# Fitting a minibinder to a CPCC family cysteine-rich protein

A site built from both loops and helices poses a mixed chemical problem. A binder has to cover nonpolar side chains, find hydrogen-bond partners for the backbone groups it buries, and accommodate nearby charges. Here that site belonged to a CPCC family cysteine-rich protein from Actinomycetes.

Target sequence: MDLPYPCVCCGYRTLGDPPGSHEICQVCHWEDDVYQLRWPYRAGGANKSSLIDAQRNFGRYGASDEDRLVENRAVTSALVV

The binder had 72 residues and met the target with two helices and their connecting loop.

Starting design: QEEEEEEEEEMKKAVQAIAEGFMENAKNAKKAKGLEPVSPDTEEGAIEFAQWTSEALKEVMEKERAARKKQQ

Computed backbone of the complex, before any changes:
Amino acid sequence: MDLPYPCVCCGYRTLGDPPGSHEICQVCHWEDDVYQLRWPYRAGGANKSSLIDAQRNFGRYGASDEDRLVENRAVTSALVV
Amino acid sequence: QEEEEEEEEEMKKAVQAIAEGFMENAKNAKKAKGLEPVSPDTEEGAIEFAQWTSEALKEVMEKERAARKKQQ
């Protein structure tokens, strides 16, 4: 375990501060926006996708949003295999 | 008071929705490289997530109430 708080999008323990910190998960690149945590179906906060959509996106291609794929090179390789 | 009760019910619904997506991803994340997810398949993992999410949302609501009070 590296950090005390899990990312609510992907479930890995990637955040060092309580919710609302605006930290960005190193796995899925979801930004910890307290507004989108409270209103998980709302898009357009710190993240383009809503939290619920970001969770679905991570399941599809390993990042919270397609715009984050360039930062997740390993995810693209996993899809090829 | 009535607004606070409605907010708590909406919070519980939000917790449930987030938990469903989180657990689905954590279940699949066991196939990902080298990173350890929260363990949603165990009783301990499920309890930890529920407690963490509920506490996080309560802290958010308290901060919003405090900020409103501070601004008047």

All structures were computed, and the effect of each change was judged from a prediction of the complex rather than measured. Each candidate was made from, and compared with, the baseline, meaning the best design up to that point. Changes always refer to binder residues.

## The two helices and their connecting loop

The first candidate was G21→N + P37→R + W52→F. G21, in helix 1, had only grazed target Q55. P37, in the loop, had rested on target Y12, and W52, in helix 2, on target Y5, P6 and V8. The candidate ranked far better and became the baseline.

N21 packed against target I52 and Q55, hydrogen-bonding to Q55 and to the I52 backbone. R37 stayed on Y12, while F52 kept the tryptophan's partners and added target P19. Binder N25 lost its hydrogen bonds to the target backbone. The new polar anchor and a better-fitting ring probably outweighed that loss, though their contributions could not be separated.

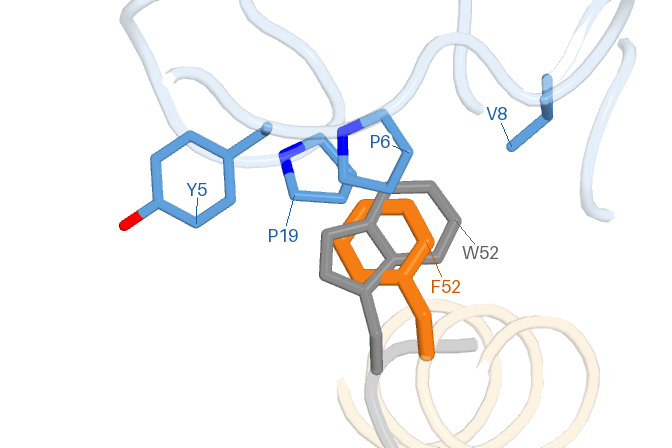
W52→F beside target Y5, P6, V8 and P19, with the old side chain gray, the new one orange and target residues blue. The close-ups each come from a single predicted structure, whose polar contacts are dashed; a bond that most other predictions lack is treated as absent in the text.

Next came E10→W + N28→E + R37→K. E10 had formed a salt bridge with target R38 and touched W39, while N28 and R37 had lain against target G59 and Y12, respectively. By the model, this candidate was far less likely to bind. W10 touched the same partners without the salt bridge, E28 stayed on G59, and K37 hardly reached Y12. Losing a charge pair may have hurt, as may losing arginine's flat guanidinium group, which suits aromatic rings.

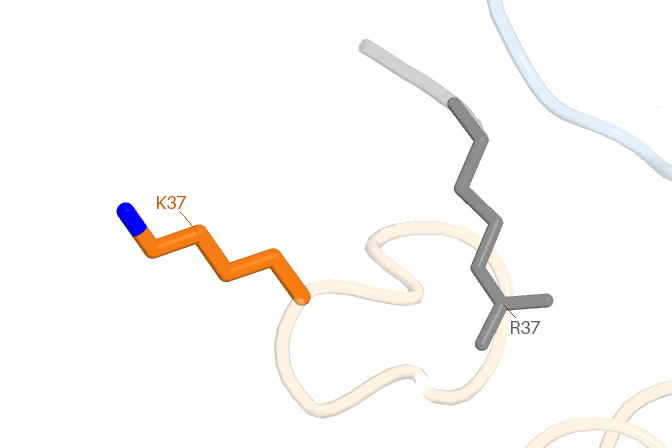
R37→K, with the old binder laid onto the new pose.

In F22→W + K31→R + A32→L + V38→I, the old F22 had covered target C10 and G11, and K31 had brushed target Y12. A32 had touched target Y12 and V27, and V38 had packed on target P6 while pairing backbones with G11. This set ranked better and was carried forward.

W22 added a hydrogen bond to the C10 backbone, something an indole can donate and a phenyl ring cannot. L32 extended to target L79, while R31 and I38 kept their predecessors' contacts. The gain plausibly came from building on existing contacts.

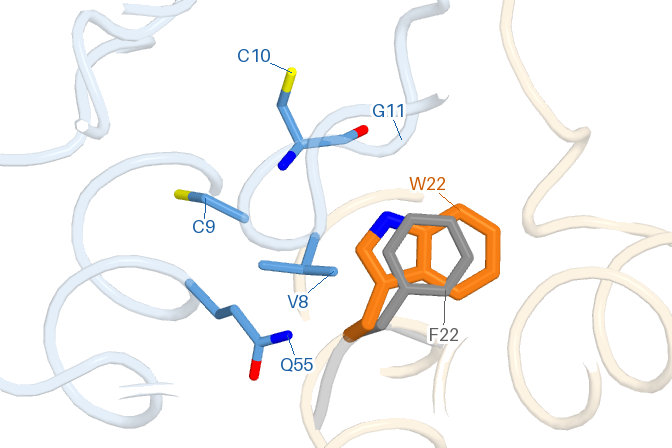
F22→W with target V8, C9, C10, G11 and Q55.

E10→V + I18→A + I38→L altered the salt bridge to target R38 and two isoleucines: I18 had sat against target P40 and L51, and I38 against target P6. It ranked far worse. The binder could not be placed reliably, so no new contacts could be read. Lost charge, lost nonpolar bulk and different branching in the loop were all possible causes.

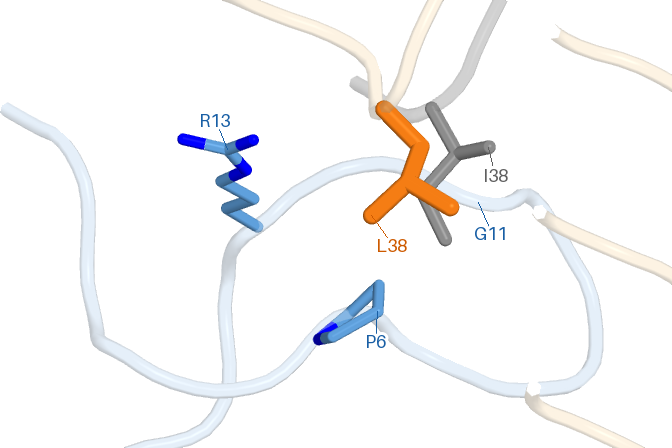
I38→L with target P6, G11 and R13.

The next set was N25→D + A26→I + L32→W. N25 had touched target Q55 and R56, A26 had skimmed target C10 and F58, and L32 had lain across target Y12, V27 and L79. Binding was predicted to be far less likely, and no dependable arrangement emerged. Two larger side chains may have crowded this part of the site.

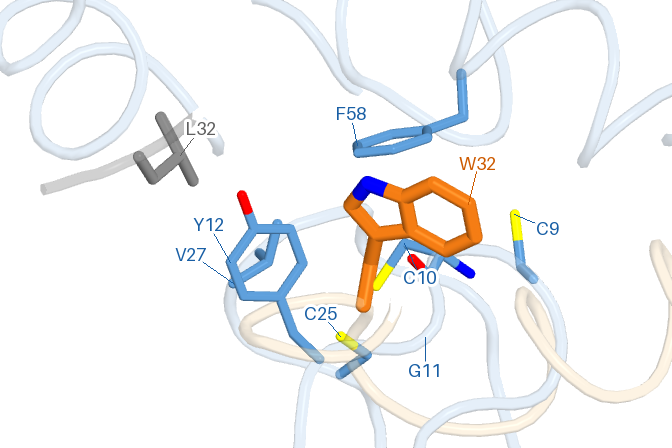
L32→W, overlaid on the baseline pose, near target C10, G11, Y12, V27 and F58.

A14→G + N21→Y + R37→E replaced an alanine on target P40, the asparagine bonded to target I52 and Q55, and the arginine on target Y12. The candidate ranked far worse, with its position on the target uncertain. Glycine may have loosened helix 1, and tyrosine probably could not reproduce asparagine's compact hydrogen bonding. The loop's charge reversal was another suspect.

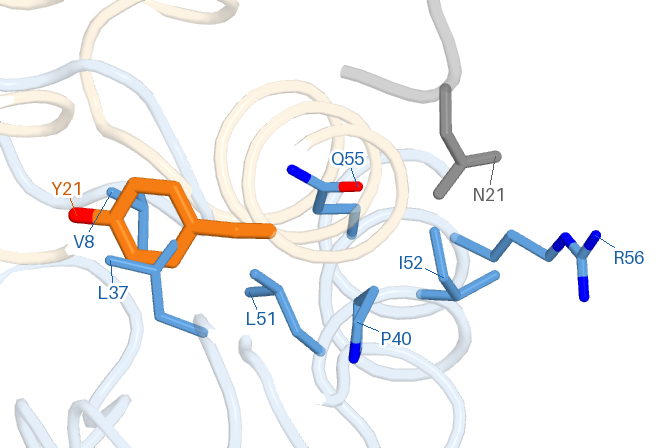
N21→Y, overlaid on the baseline pose, near target L51, I52, Q55 and R56.

Before A17→F + R31→F + F52→M, A17 had met target Y41, R31 had grazed target Y12, and F52 had covered target Y5, P6, V8 and P19. By the model, the result was far less likely to bind. Without a trustworthy complex, the cause remained open: flexible methionine may have replaced the ring poorly, or the new phenylalanines may not have fitted.

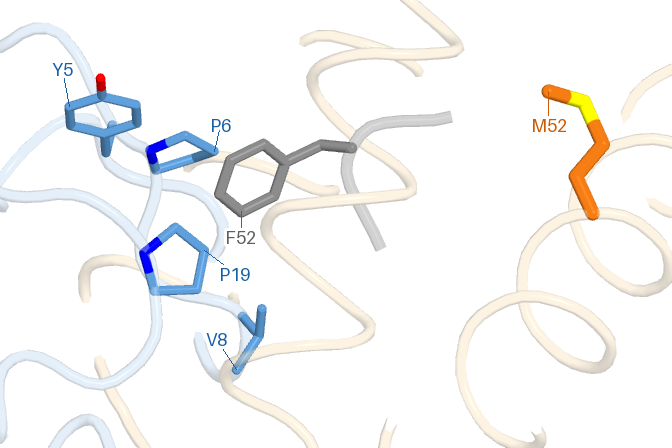
F52→M, overlaid on the baseline pose, with target Y5, P6, V8 and P19.

## Charged edges and nonpolar helix faces

L35→V + E36→R + E48→V involved a leucine on target Y12 and two glutamates. E36 had touched target D2 and paired backbones with target R13, whose side chain had formed a salt bridge with E48. The candidate ranked far worse.

V35 touched target Y12 and V27, and R36 kept the backbone pairing and gained a salt bridge to D2. However, V48 had no lasting partner, and binder N21 and W22 lost their hydrogen bonds to the target backbone, although N25 gained some. The new interactions apparently did not repay the losses.

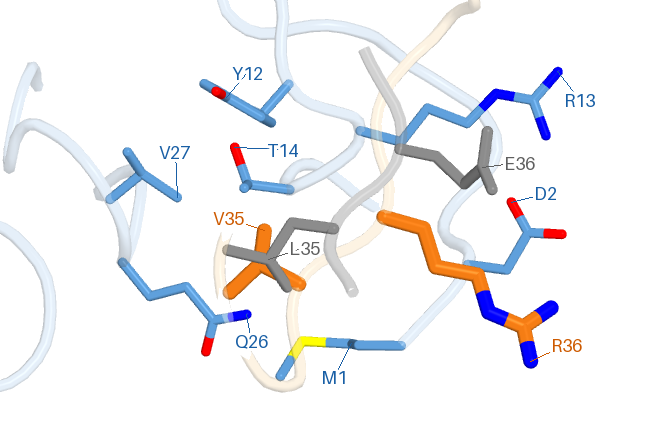
E36→R and L35→V near target D2, Y12, R13 and V27.

In helix 2, F49→L + L57→I + E64→L changed residues that had met the target at V8, at L37 and R38, and lightly at R38, respectively. The model found this candidate far less likely to bind and gave it no reliable placement. All three new side chains were nonpolar, which suggested that shape or charge mattered beyond hydrophobicity alone.

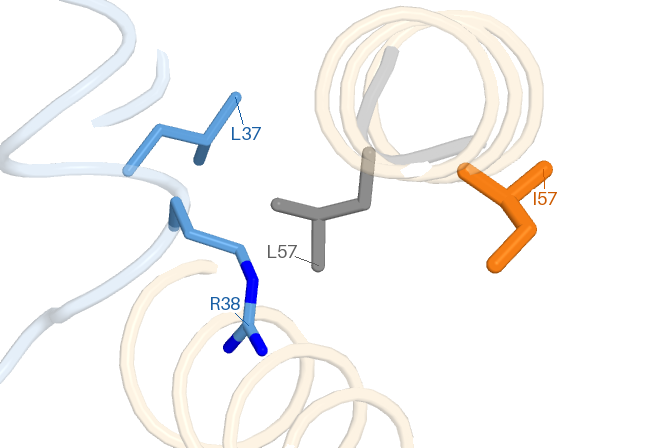
L57→I, overlaid on the baseline pose, with target L37 and R38.

A14→L + N25→G + V60→I followed. A14 had rested on target P40, N25 on target Q55 and R56, and V60 on target V34 and R38. It ranked better and became the baseline.

L14 remained on P40, I60 added target L37, and G25 made only glancing contacts. Binder N28 returned to target G59, while L57 left target R38. Fuller nonpolar packing was a plausible reason for the gain, and the asparagine at 25 appeared dispensable in this setting.

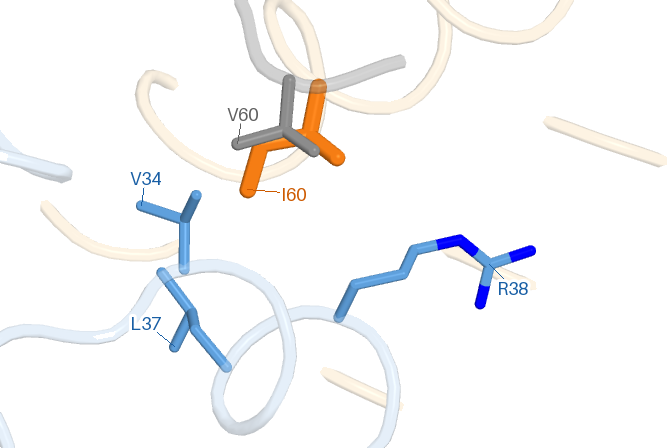
V60→I with target V34, L37 and R38.

L14→R + I18→V + R37→S + F52→Y changed both residues covering target P40, the arginine on target Y12, and the ring on target Y5, P6, V8 and P19. Predicted binding became far less likely, and the complex was too uncertain to interpret. A charge and a shorter side chain may have covered P40 poorly, and tyrosine's hydroxyl may have been costly to bury.

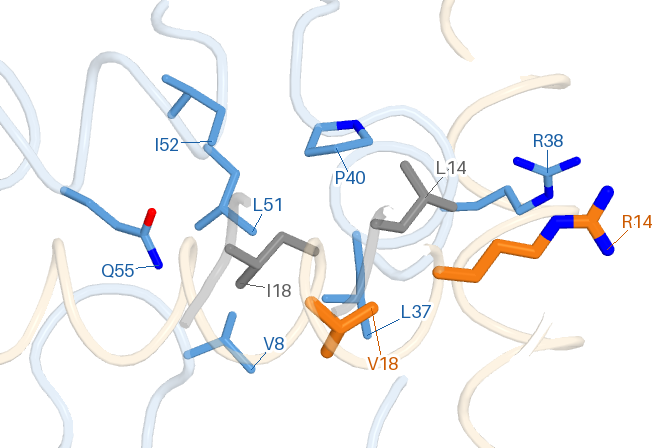
I18→V and L14→R, overlaid on the baseline pose, near target P40, L51, I52 and Q55.

In A17→W + I38→N + M61→D + E64→I, A17 had lightly touched target Y41 and I52, and I38 had held target P6 and G11. M61 and E64 had both met target R38, the latter through a salt bridge. This candidate ranked far worse.

The binder shifted. W17 packed on target P40, Y41 and I52, D61 paired with R38, and I64 moved to target W39. N38 lost both the P6 packing and the G11 backbone bond, and binder E10 lost its salt bridge. The added helix contacts seemed a poor exchange for the loop's hold.

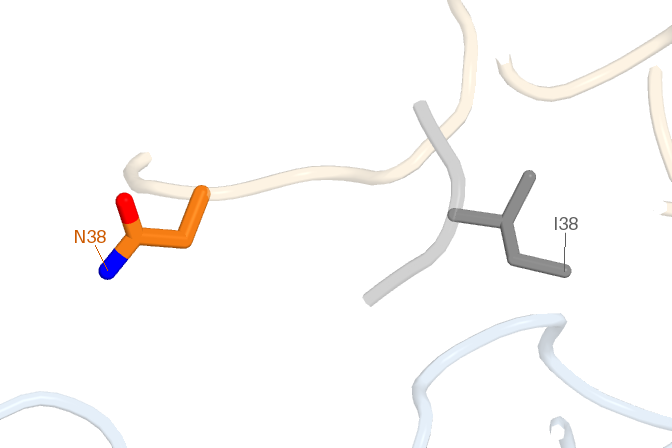
I38→N, with the old binder laid onto the new pose.

## Around target Y12 and the flanking patches

N28→K + L32→E + L35→K + R37→Q replaced an asparagine on target G59 and three loop residues gathered around target Y12. L32 had also touched target V27, and L35 target L79. By the model, it was far less likely to bind. None of the four new residues kept a steady contact, probably because charged and polar groups favored water over this largely nonpolar patch.

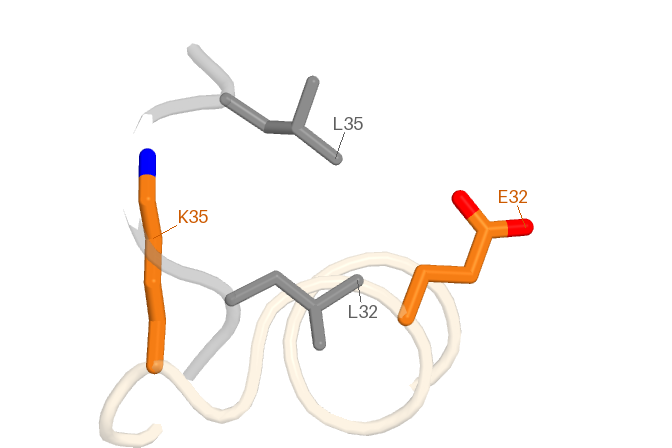
L32→E and L35→K, with the old binder laid onto the new pose.

N28→K + L32→P + L35→K revisited the contacts with target G59, Y12, V27 and L79, leaving binder R37 in place. It ranked worse than the baseline. K28 touched G59, K35 lay on Y12 and V27, and P32 kept Y12 packing but lost V27 and the backbone hydrogen bond to Y12. Proline's constrained backbone, which lacks an amide hydrogen, may explain that. Because both lysines were shared, the previous candidate's larger drop pointed to E32, Q37 or both.

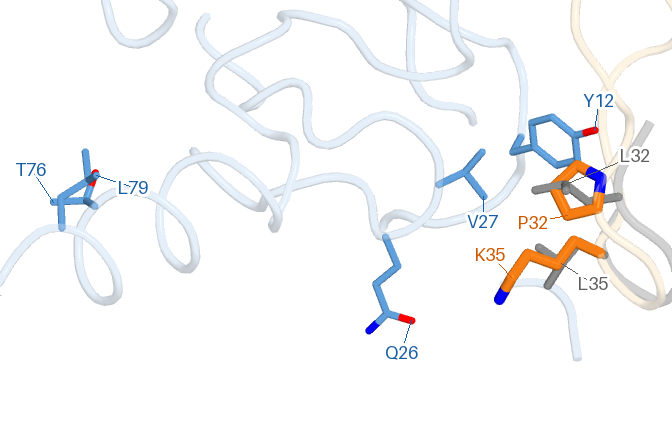
L32→P and L35→K with target Y12, Q26, V27, T76 and L79.

L14→Y + N21→L + A26→E altered helix 1, where L14 had covered target P40, N21 had bonded to target I52 and Q55, and A26 had grazed target C10 and F58. It ranked far worse, without a credible placement. Leucine's side chain could not supply asparagine's hydrogen bonds, a likely cost, though the bulk at 14 or the charge at 26 could also have been responsible.

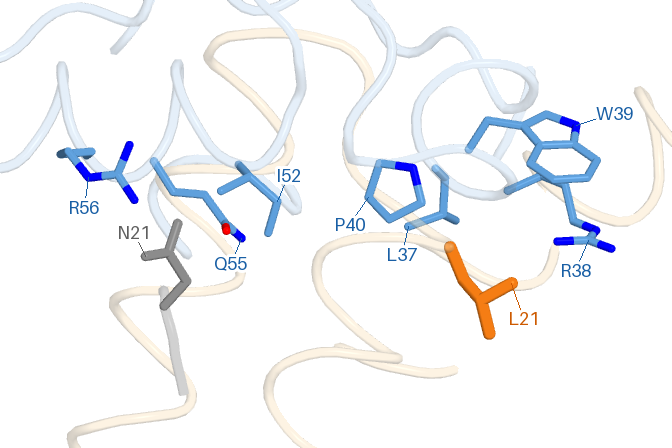
N21→L, overlaid on the baseline pose, near target P40, I52, Q55 and R56.

With L35→G + R37→V + M61→D, the old contacts were L35 on target Y12 and L79, R37 on Y12, and M61 on target R38. The model rated binding far less likely. G35 scarcely reached Y12, and although V37 touched target G11 and Y12, the unchanged L32 lost its hold on Y12. D61 gained a salt bridge to R38 as binder E10 lost its own, repeating the earlier exchange. A loosened loop was a plausible cause.

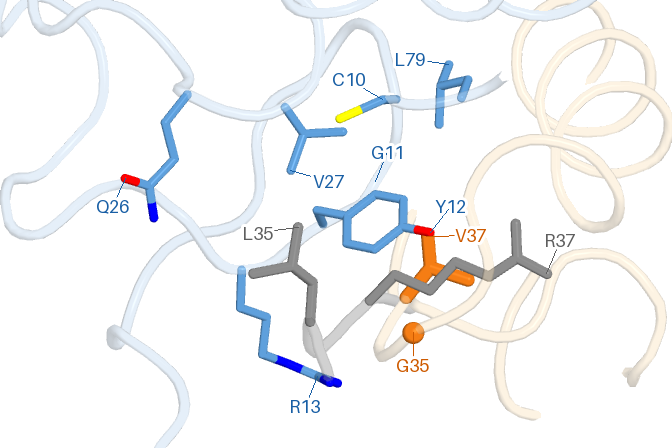
R37→V and L35→G near target G11, Y12, V27 and L79.

In E7→D + M11→R + T53→V, neither E7 nor M11 had held a steady target contact, and T53 had only brushed target L37. The candidate ranked better and became the baseline. D7 and R11 likewise had no lasting partners, and V53 lightly touched target V8 and L37. Valine may have suited those nonpolar neighbors, but the contacts did not really explain the gain.

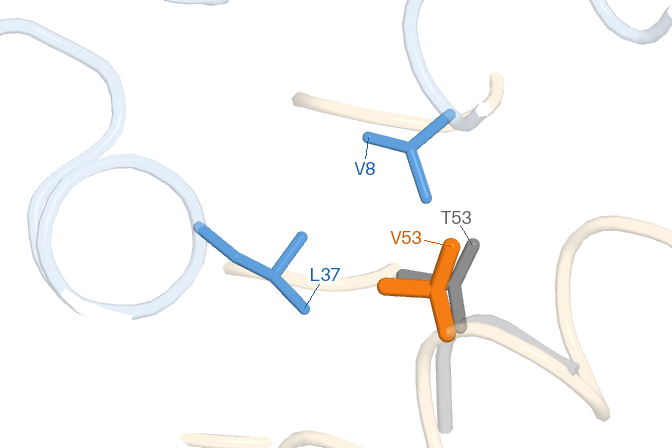
T53→V with target V8 and L37.

L32→D + I38→T + F52→L + A56→V changed the leucine on target Y12 and V27, the isoleucine on target P6 and G11, the ring spanning target Y5, P6, V8 and P19, and an alanine on P19. It ranked far worse.

D32 and T38 made only faint contacts, and the loop lost its backbone hydrogen bonds to target G11, Y12 and R13. L52 kept just P6 and P19, while V56 added target L37. A more polar loop and reduced coverage at 52 probably both contributed.

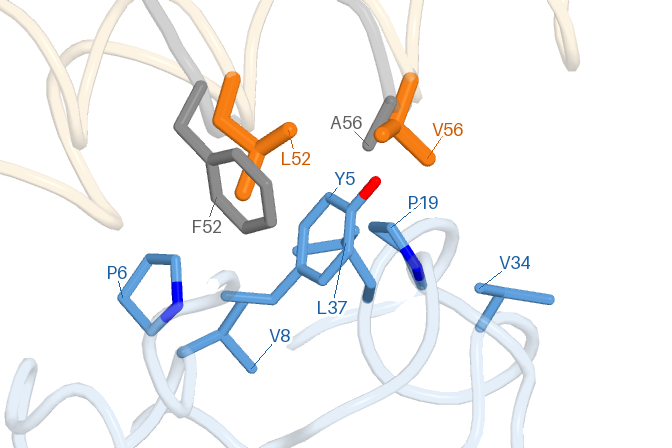
F52→L and A56→V with target Y5, P6, V8, P19, V34 and L37.

## The whole interface

The best design was the baseline established by E7→D + M11→R + T53→V. It also carried A14→L, G21→N, F22→W, N25→G, K31→R, A32→L, P37→R, V38→I, W52→F and V60→I. It ranked far better than the start, and its interface was predicted with confidence.

Final design: QEEEEEDEEERKKLVQAIAENWMEGAKNAKRLKGLERISPDTEEGAIEFAQFVSEALKEIMEKERAARKKQQ

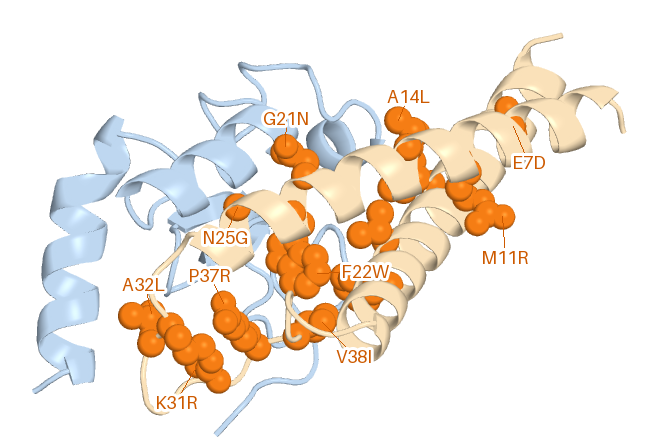
The final complex, with the target pale blue, the binder pale orange and side chains that differ from the start as orange spheres.

Because changes always came in groups, the preferences at single positions remained inferences. On helix 1, the predictions favored aliphatic L14 and I18 over target P40, a compact amide at 21 bonding to target I52, Q55 and R56, and tryptophan at 22 bonding to the target C10 backbone.

In the loop, they favored L32, L35 and R37 around target Y12, and a nonpolar, beta-branched residue at 38 on target P6. The backbones of binder residues 32, 36 and 38 bonded to target Y12, R13 and G11, respectively.

On helix 2, they favored phenylalanine at 49 on target V8 and at 52 across target Y5, P6, V8 and P19, with nonpolar L57, I60 and M61 along target V34, L37 and R38. Glutamates matched the target's arginines, E48 pairing with R13, and both E64 and helix 1's E10 with R38.

The predictions disfavored sets that put charged or polar groups in place of the loop's nonpolar residues, shortened I18, placed large rings at 17, or replaced N21, R37 or F52. They also went against gaining a new salt bridge at the expense of established packing and backbone hydrogen bonds.